# Side-chain replacements in a nanobody against a MazG-like domain

The site poses a problem of mixed chemistry. Its helices and neighbouring loops place positive and negative charges beside amides and exposed hydrophobic groups, and a binder that covers polar atoms must compensate for the water it displaces. The target is a bacterial NTP pyrophosphohydrolase MazG-like domain-containing protein.

Target sequence: MKLTFDWAQRKVDQRVLQHPHGYFPDKKIFEKMIEEEKEIEEALLDYEKTPTKENLKAFKTEIGDELFALVCLANKNNISLEECFNLMMEKNQGRAKNDYKKEEK

Starting nanobody (VHH): QVQLVESGGGLVQPGGSLRLSCAASRSISGIYLMGWYRQAPGKERESVASHFIDGVIEYADSVKGRFTISRDNAKNTVYLQMNSLKPEDTAVYYCTTYEKTANRASWGQGTQVTVSS

Backbone model:
């Protein structure tokens, strides 16, 4: 209930204001996301090999870091994540139907 | 740029109250976020209370129920009513505005709040 996309976007705005330089340029946010994708994969492989509480936490932490960067990109560009999610859900519903019809041919 | 001047800080005993004021140099009616941040010695600056342009208000967990932020657009002023003050609230309090489309923050000079017996 209290965890919404709007809430997350406001929290990140507040967090970024704690630092005097504000949001990074888009290119730097993209570079961080690319790096973080590699770290997420490494953390998952570590957890699969050695499924400890510590490795699970590391994996969750890396997912959170990627989420933070994505929220920064959206906030900086005045994009609603709720709208992005709804657009994705609508597109995927249509794609699934079309894929099923292609297989019947 | 928005110039911001805080007032209302001071020394108060635990359990006491203070009201901080932040006067802005121009209209605040179009500003996305008006807020109060604080910084204690040796600690990072932290958000205390934020008043967003759409009316949403958010507080740090440590001050919920004790502090109230309000905005008076006609007076170009933001307030922080601080009740039930604790020694842990001792800090320099800063007023800020954030203009979202310009990605620009403005900060006041800060006002000292000291809670001590």
């Amino acid at each position: 209930m209290k965890l919404t996309f709007d809430w997350a976007q406001r929290k990140v705005d507040q967090r970024v204001l704690q630092h005097p330089h504000g949001y990074f340029p888009d290119k730097k946010i993209f570079e961080k996301m690319i790096e973080e994708e590699k770290e997420i994969e490494e953390a998952l492989l570590d957890y699969e090999k050695t499924p400890t509480k510590e490795n699970l936490k590391a994996f969750k932490t890396e997912i959170g870091d990627e989420l933070f960067a994505l929220v920064c990109l959206a906030n900086k560009n005045n994009i609603s994540l709720e709208e992005c999610f709804n657009l994705m859900m609508e597109k995927n519903q249509g794609r699934a139907k079309n894929d099923y019809k292609k297989e019947e041919k | 740029q928005v110039q911001l001047v805080e007032s209302g800080g001071g020394l108060v005993q635990p359990g006491g109250s203070l009201r901080l004021s932040c006067a802005a140099s121009r209209s605040i009616s179009g500003i996305y976020l008006m807020g109060w941040y604080r910084q204690a010695p040796g600690k990072e600056r932290e958000s205390v209370a934020s008043h967003f342009i759409d009316g949403v208000i958010e507080y740090a967990d440590s001050v919920k129920g004790r502090f109230t932020i309000s905005r008076d657009n006609a007076k170009n002023t933001v307030y922080l009513q601080m009740n039930s003050l604790k020694p842990e609230d001792t800090a320099v309090y800063y007023c800020t505005t954030y203009e979202k489309t310009a990605n620009r923050a403005s900060w006041g000079q800060g006002t000292q709040v000291t809670v001590s017996s």

Numbering runs sequentially along each chain, without antibody-specific conventions. All structures and binding effects here are computed, not measured. Each variant is built from, and compared with, the incumbent, the best design so far.

## p.Phe52Leu

The prediction for p.Phe52Leu is a regression from the incumbent. Binder Phe52, in CDR2, packs against target Arg10 and Gln14, whereas the leucine variant has no reliable pose. A flat ring may suit their planar guanidinium and amide groups better than a branched chain does.

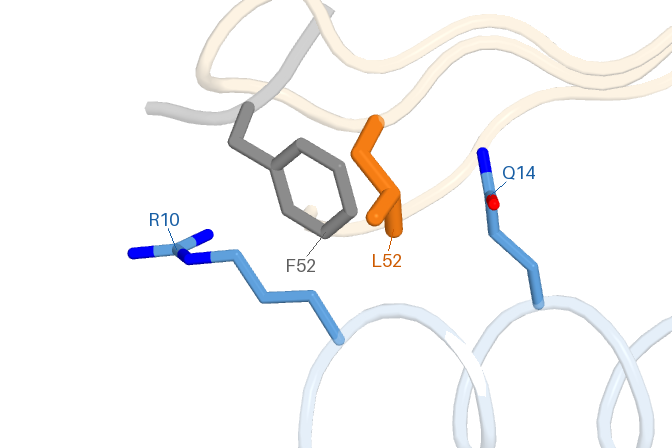
Binder p.Phe52Leu beside target Arg10 and Gln14, with the old side chain gray, the new one orange and target residues blue. Throughout, dashed lines are the polar contacts of just the one model drawn; some don't hold up in repeat predictions, and the text doesn't count them.

## p.Phe52Met

Against the incumbent, p.Phe52Met is predicted to bind far more weakly. Flexible methionine replaces the ring lying against target Arg10 and Gln14, and the complex cannot be modelled confidently. Hydrophobicity alone seems insufficient here.

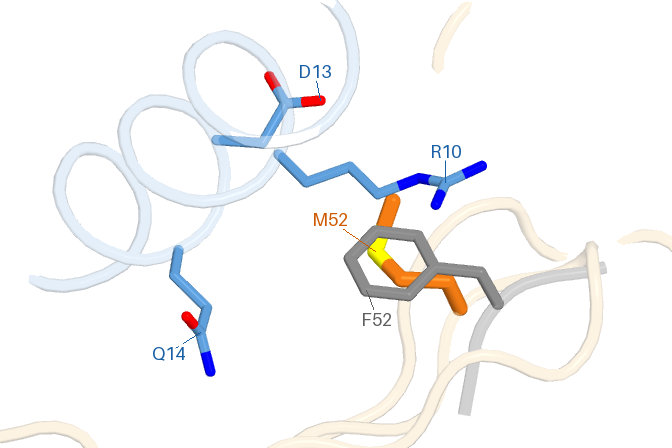
Binder p.Phe52Met with target Arg10, Asp13 and Gln14.

## p.Tyr32Met

Taken alone, p.Tyr32Met is expected to bind much less tightly than the incumbent. Binder Tyr32, in CDR1, packs on target Asp13 and hydrogen-bonds to it. Methionine has neither ring nor hydroxyl, which may explain why no dependable pose emerges.

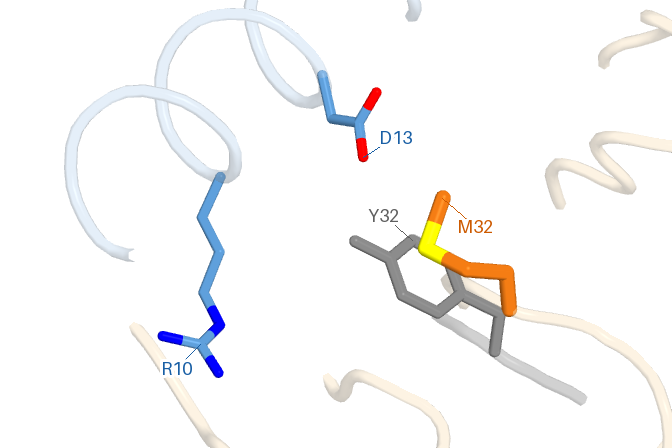
Binder p.Tyr32Met with target Arg10 and Asp13.

## p.Tyr98Ile + p.Ala105His

For p.Tyr98Ile + p.Ala105His, the computed result is a large regression. In the binder's CDR3, Tyr98 packs against target Leu17, while Ala105 only grazes it. The variant's placement is uncertain, and the lost ring cannot be separated from the added histidine bulk as a cause.

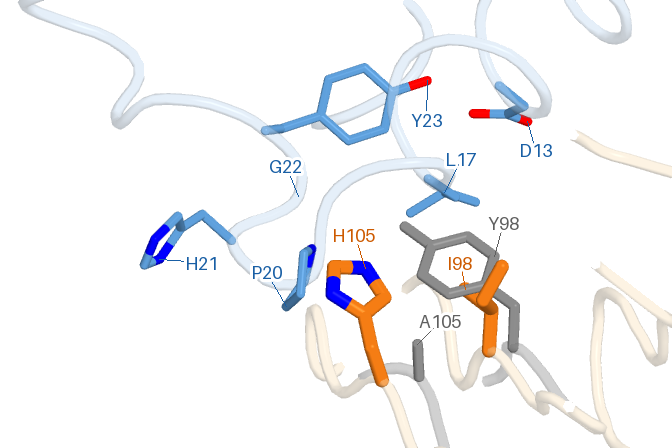
Binder p.Tyr98Ile + p.Ala105His near target Asp13, Leu17, His21 and Tyr23.

## p.Tyr98Asp

Compared with the incumbent, p.Tyr98Asp has far weaker predicted binding. A small carboxylate replaces the ring covering target Leu17, and no convincing pose results. Placing negative charge beside a leucine and near target Asp13 is probably costly.

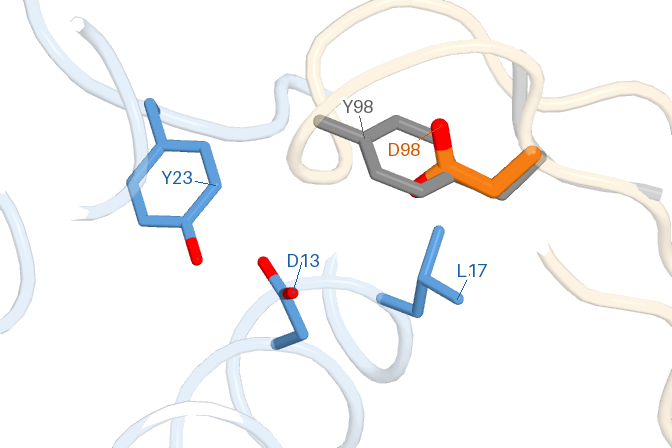
Binder p.Tyr98Asp, overlaid on the earlier design's pose, with target Asp13, Leu17 and Tyr23.

## p.Tyr32Glu + p.Tyr98Phe

Taken together, p.Tyr32Glu + p.Tyr98Phe are expected to weaken binding greatly. The binder's tyrosines contact target Asp13 and Leu17 respectively, but the variant cannot be positioned reliably. Glutamate could repel Asp13, while phenylalanine keeps a ring for Leu17, although this pair isolates neither effect.

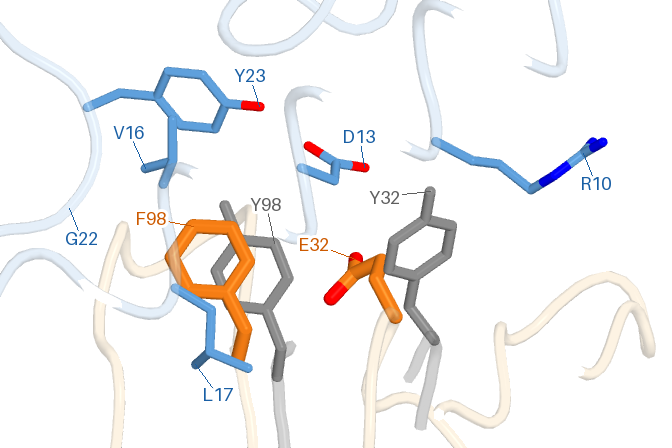
Binder p.Tyr32Glu + p.Tyr98Phe near target Arg10, Asp13, Leu17 and Tyr23.

## p.Thr101Pro

The prediction for p.Thr101Pro is an improvement on the incumbent. Binder Thr101, in CDR3, makes no lasting target contact, whereas Pro101 forms a backbone hydrogen bond to target Asn78, in a loop. Proline has no backbone NH, so its carbonyl must be the acceptor, and its ring may hold the backbone in a suitable shape. This variant becomes the incumbent.

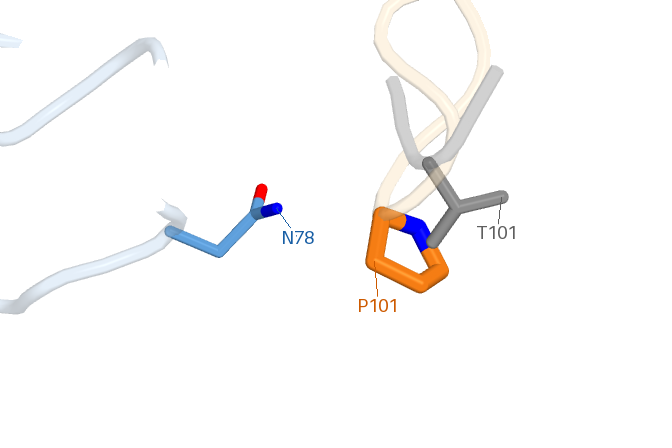
Binder p.Thr101Pro with target Asn78.

## p.Phe52Glu + p.Asp54Pro

Against the new incumbent, p.Phe52Glu + p.Asp54Pro is predicted to bind far more weakly. In the binder's CDR2, Phe52 packs on target Arg10 and Gln14, and Asp54 forms a salt bridge with Arg10. Both side chains are lost, and the pose becomes uncertain. Glutamate's charge apparently does not compensate, but either replacement could be responsible.

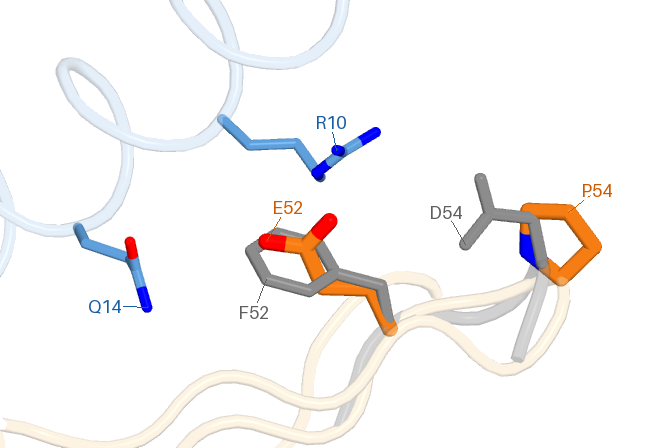
Binder p.Phe52Glu + p.Asp54Pro, overlaid on the earlier design's pose, with target Arg10 and Gln14.

## p.Pro101Phe

On its own, p.Pro101Phe is expected to bind less tightly than the incumbent. Binder Phe101 packs on target Asn78 but loses the backbone hydrogen bond. Elsewhere, binder Ser50 gains packing on target Gln14, while binder Asn103 loses its hydrogen bond to the target Lys76 backbone and binder Trp107 leaves target Leu17. Loop shape seems to matter more here than side-chain area.

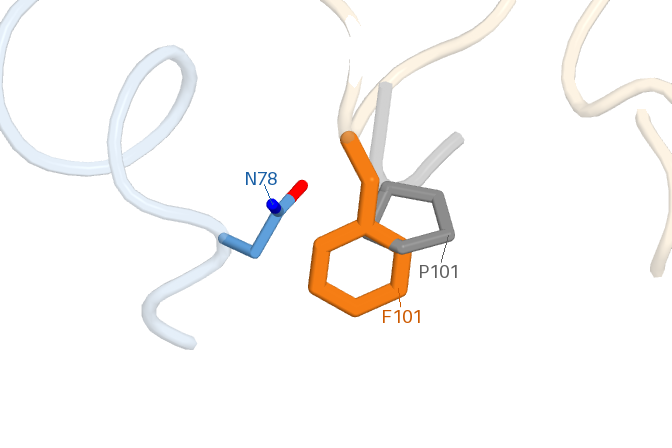
Binder p.Pro101Phe with target Asn78.

## p.Phe52Lys + p.Tyr98Phe

For p.Phe52Lys + p.Tyr98Phe, the computed result is a steep regression. In the incumbent, binder Phe52 packs on target Arg10 and Gln14, and binder Tyr98 on target Asp13 and Leu17. The variant yields no trustworthy pose. Lysine beside Arg10 suggests repulsion, though the replacements are not tested separately.

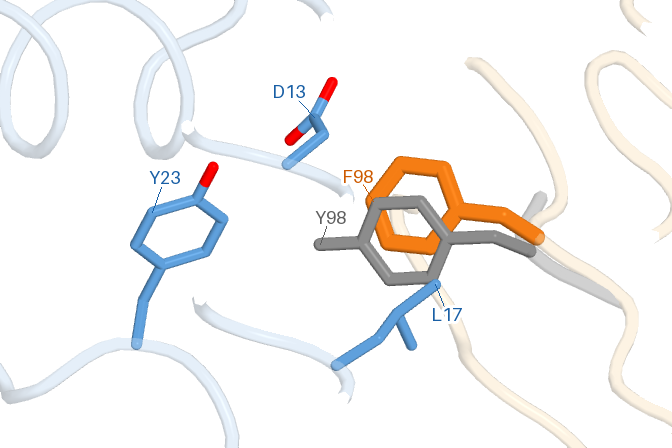
Binder p.Tyr98Phe, overlaid on the earlier design's pose, with target Asp13, Leu17 and Tyr23.

## p.Ser50Asp

Relative to the incumbent, p.Ser50Asp has much weaker predicted binding. Binder Ser50, in CDR2, hydrogen-bonds to target Gln14, and with aspartate the binding arrangement is unresolved. A larger, charged group that cannot donate a hydrogen bond may fit poorly where the hydroxyl sits.

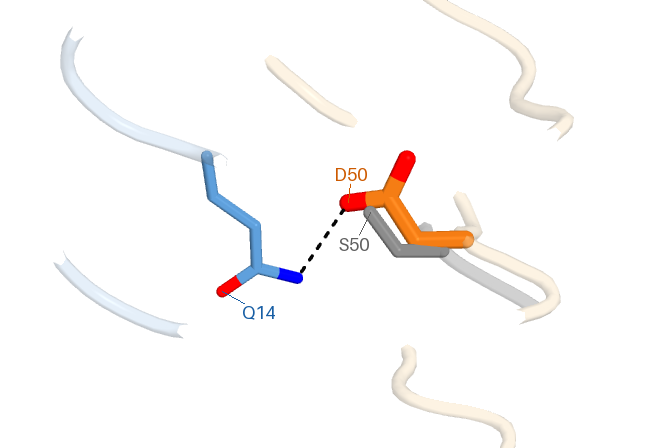
Binder p.Ser50Asp with target Gln14.

## p.Phe52Trp + p.Tyr98Phe

Taken together, p.Phe52Trp + p.Tyr98Phe are expected to tighten binding. Both binder positions keep their partners: Trp52 packs on target Arg10 and Gln14, and Phe98 on target Asp13 and Leu17. Binder Asn103 gains packing on target Tyr23, while binder Val56 and Glu58 lose their packing and salt bridge, respectively, with target Arg10.

These contacts do not clearly explain the gain, and neither replacement can take sole credit. Still, Phe98 is tolerated here, which suggests that its partner replacements drive the earlier losses. Both replacements enter the incumbent.

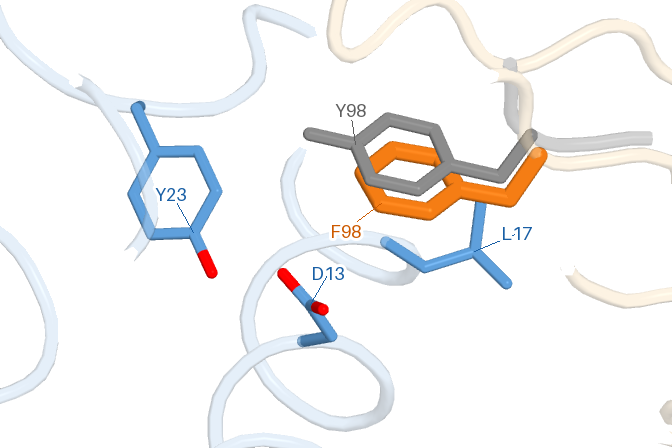
Binder p.Tyr98Phe with target Asp13, Leu17 and Tyr23.

## p.Asn103Gln

The prediction for p.Asn103Gln is a large regression from the incumbent. Binder Asn103, in CDR3, packs on target Tyr23 and hydrogen-bonds to the target Lys76 backbone. Glutamine offers the same amide one methylene farther out, yet gives no credible pose, suggesting that reach matters.

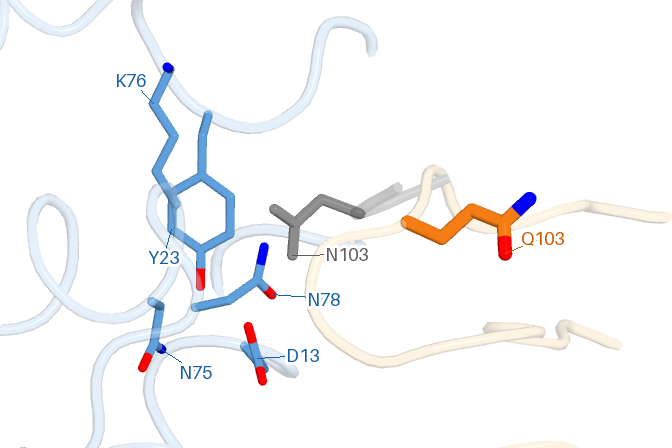
Binder p.Asn103Gln, overlaid on the earlier design's pose, with target Tyr23, Asn75, Lys76 and Asn78.

## p.Glu58Asp

Against the incumbent, p.Glu58Asp is predicted to bind more tightly. Binder Asp58, in CDR2, keeps the salt bridge with target Lys11 and adds packing on target Trp7 and a hydrogen bond to target Gln14. The shorter chain seems to place its carboxylate better.

Binder framework Ser47 also gains packing on target Gln14. In exchange, binder Trp52 leaves target Gln14, binder Asn103 leaves target Tyr23, and binder Lys100 loses a hydrogen bond to the target Asn75 backbone. The variant becomes the incumbent.

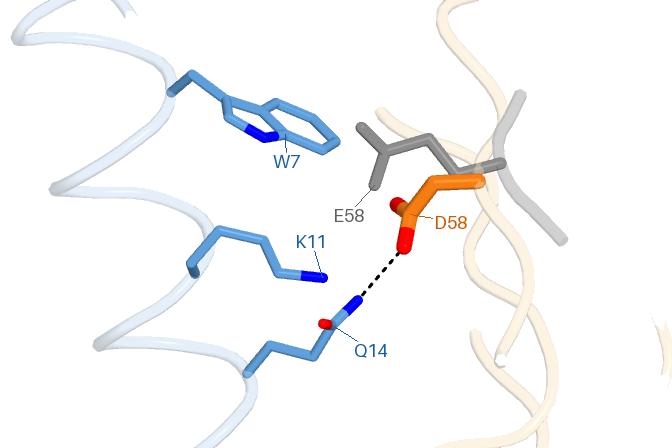
Binder p.Glu58Asp with target Trp7, Lys11 and Gln14.

## p.Trp52Phe

Taken alone, p.Trp52Phe is expected to bind about as tightly as the incumbent. Binder Trp52 packs on target Arg10, while Phe52 touches both Arg10 and Gln14. Binder Asn103 regains target Tyr23, and binder Ser47 loses target Gln14. Either ring appears adequate in this background, and the incumbent keeps tryptophan.

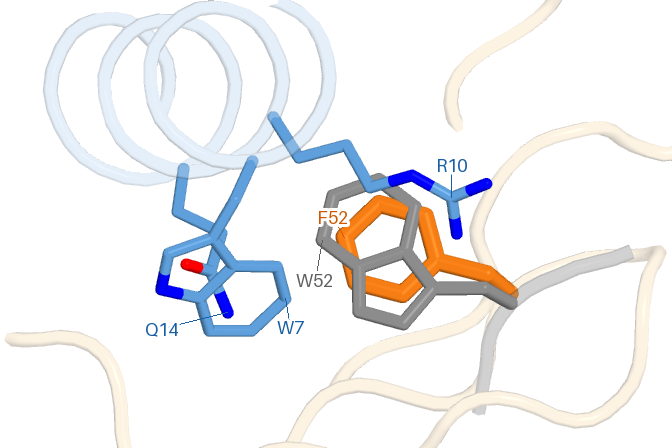
Binder p.Trp52Phe with target Trp7, Arg10 and Gln14.

## p.Asn103Tyr

For p.Asn103Tyr, the computed result is a large regression. Binder Tyr103 packs on target Tyr23, Asn75, Lys76 and Asn78, and hydrogen-bonds to Asn78 and the Asn75 backbone. However, the hydrogen bond to the target Lys76 backbone disappears, as does the one from binder Pro101 to target Asn78. As with glutamine, a longer side chain may disturb the loop's fit, here despite added contacts.

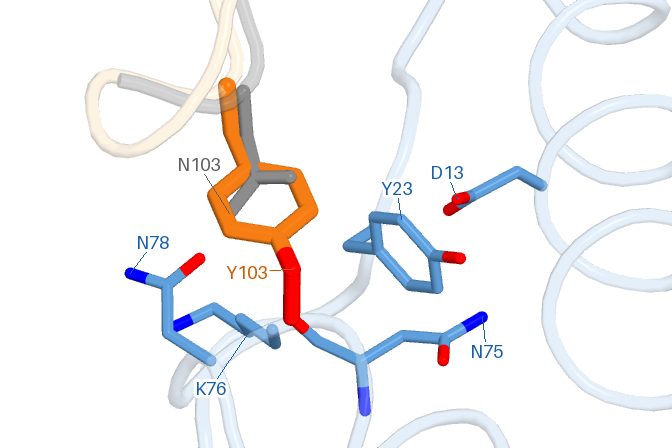
Binder p.Asn103Tyr with target Tyr23, Asn75, Lys76 and Asn78.

## The resulting design

The best design carries p.Phe52Trp + p.Glu58Asp + p.Tyr98Phe + p.Thr101Pro. It is predicted to bind far better than the starting nanobody, with moderate confidence in the modelled interface.

Final sequence: QVQLVESGGGLVQPGGSLRLSCAASRSISGIYLMGWYRQAPGKERESVASHWIDGVIDYADSVKGRFTISRDNAKNTVYLQMNSLKPEDTAVYYCTTFEKPANRASWGQGTQVTVSS

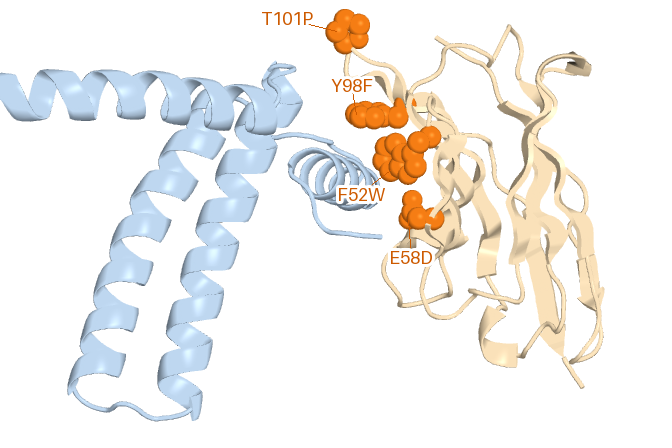
The whole final complex, with the target pale blue, the binder pale orange and side chains that differ from the start shown as orange spheres.

## What this target wants from a binder

The predictions favor aromatic rings against the helical surface: tryptophan or phenylalanine at binder 52 for target Arg10, tyrosine at binder 32 for target Asp13, and phenylalanine or tyrosine at binder 98 for target Leu17. They favor short polar groups nearby, with serine at binder 50 for target Gln14 and aspartate at binder 58 for target Lys11, Gln14 and Trp7. In CDR3, they favor binder Pro101 and Asn103, which hydrogen-bond to target Asn78 and the Lys76 backbone respectively.

The modelled interface also includes salt bridges from binder Asp54 to target Arg10 and from binder Lys100 to target Asp13. Binder framework residues Tyr37, Arg45 and Trp107 together engage target Gln14, Leu17 and Gln18. None of these binder positions is tested individually.

The predictions argue against non-aromatic side chains at binder 32, 52 and 98, aspartate at 50, phenylalanine at 101 and longer side chains at 103. Overall, they favor well-matched shape and reach over simply adding contacts.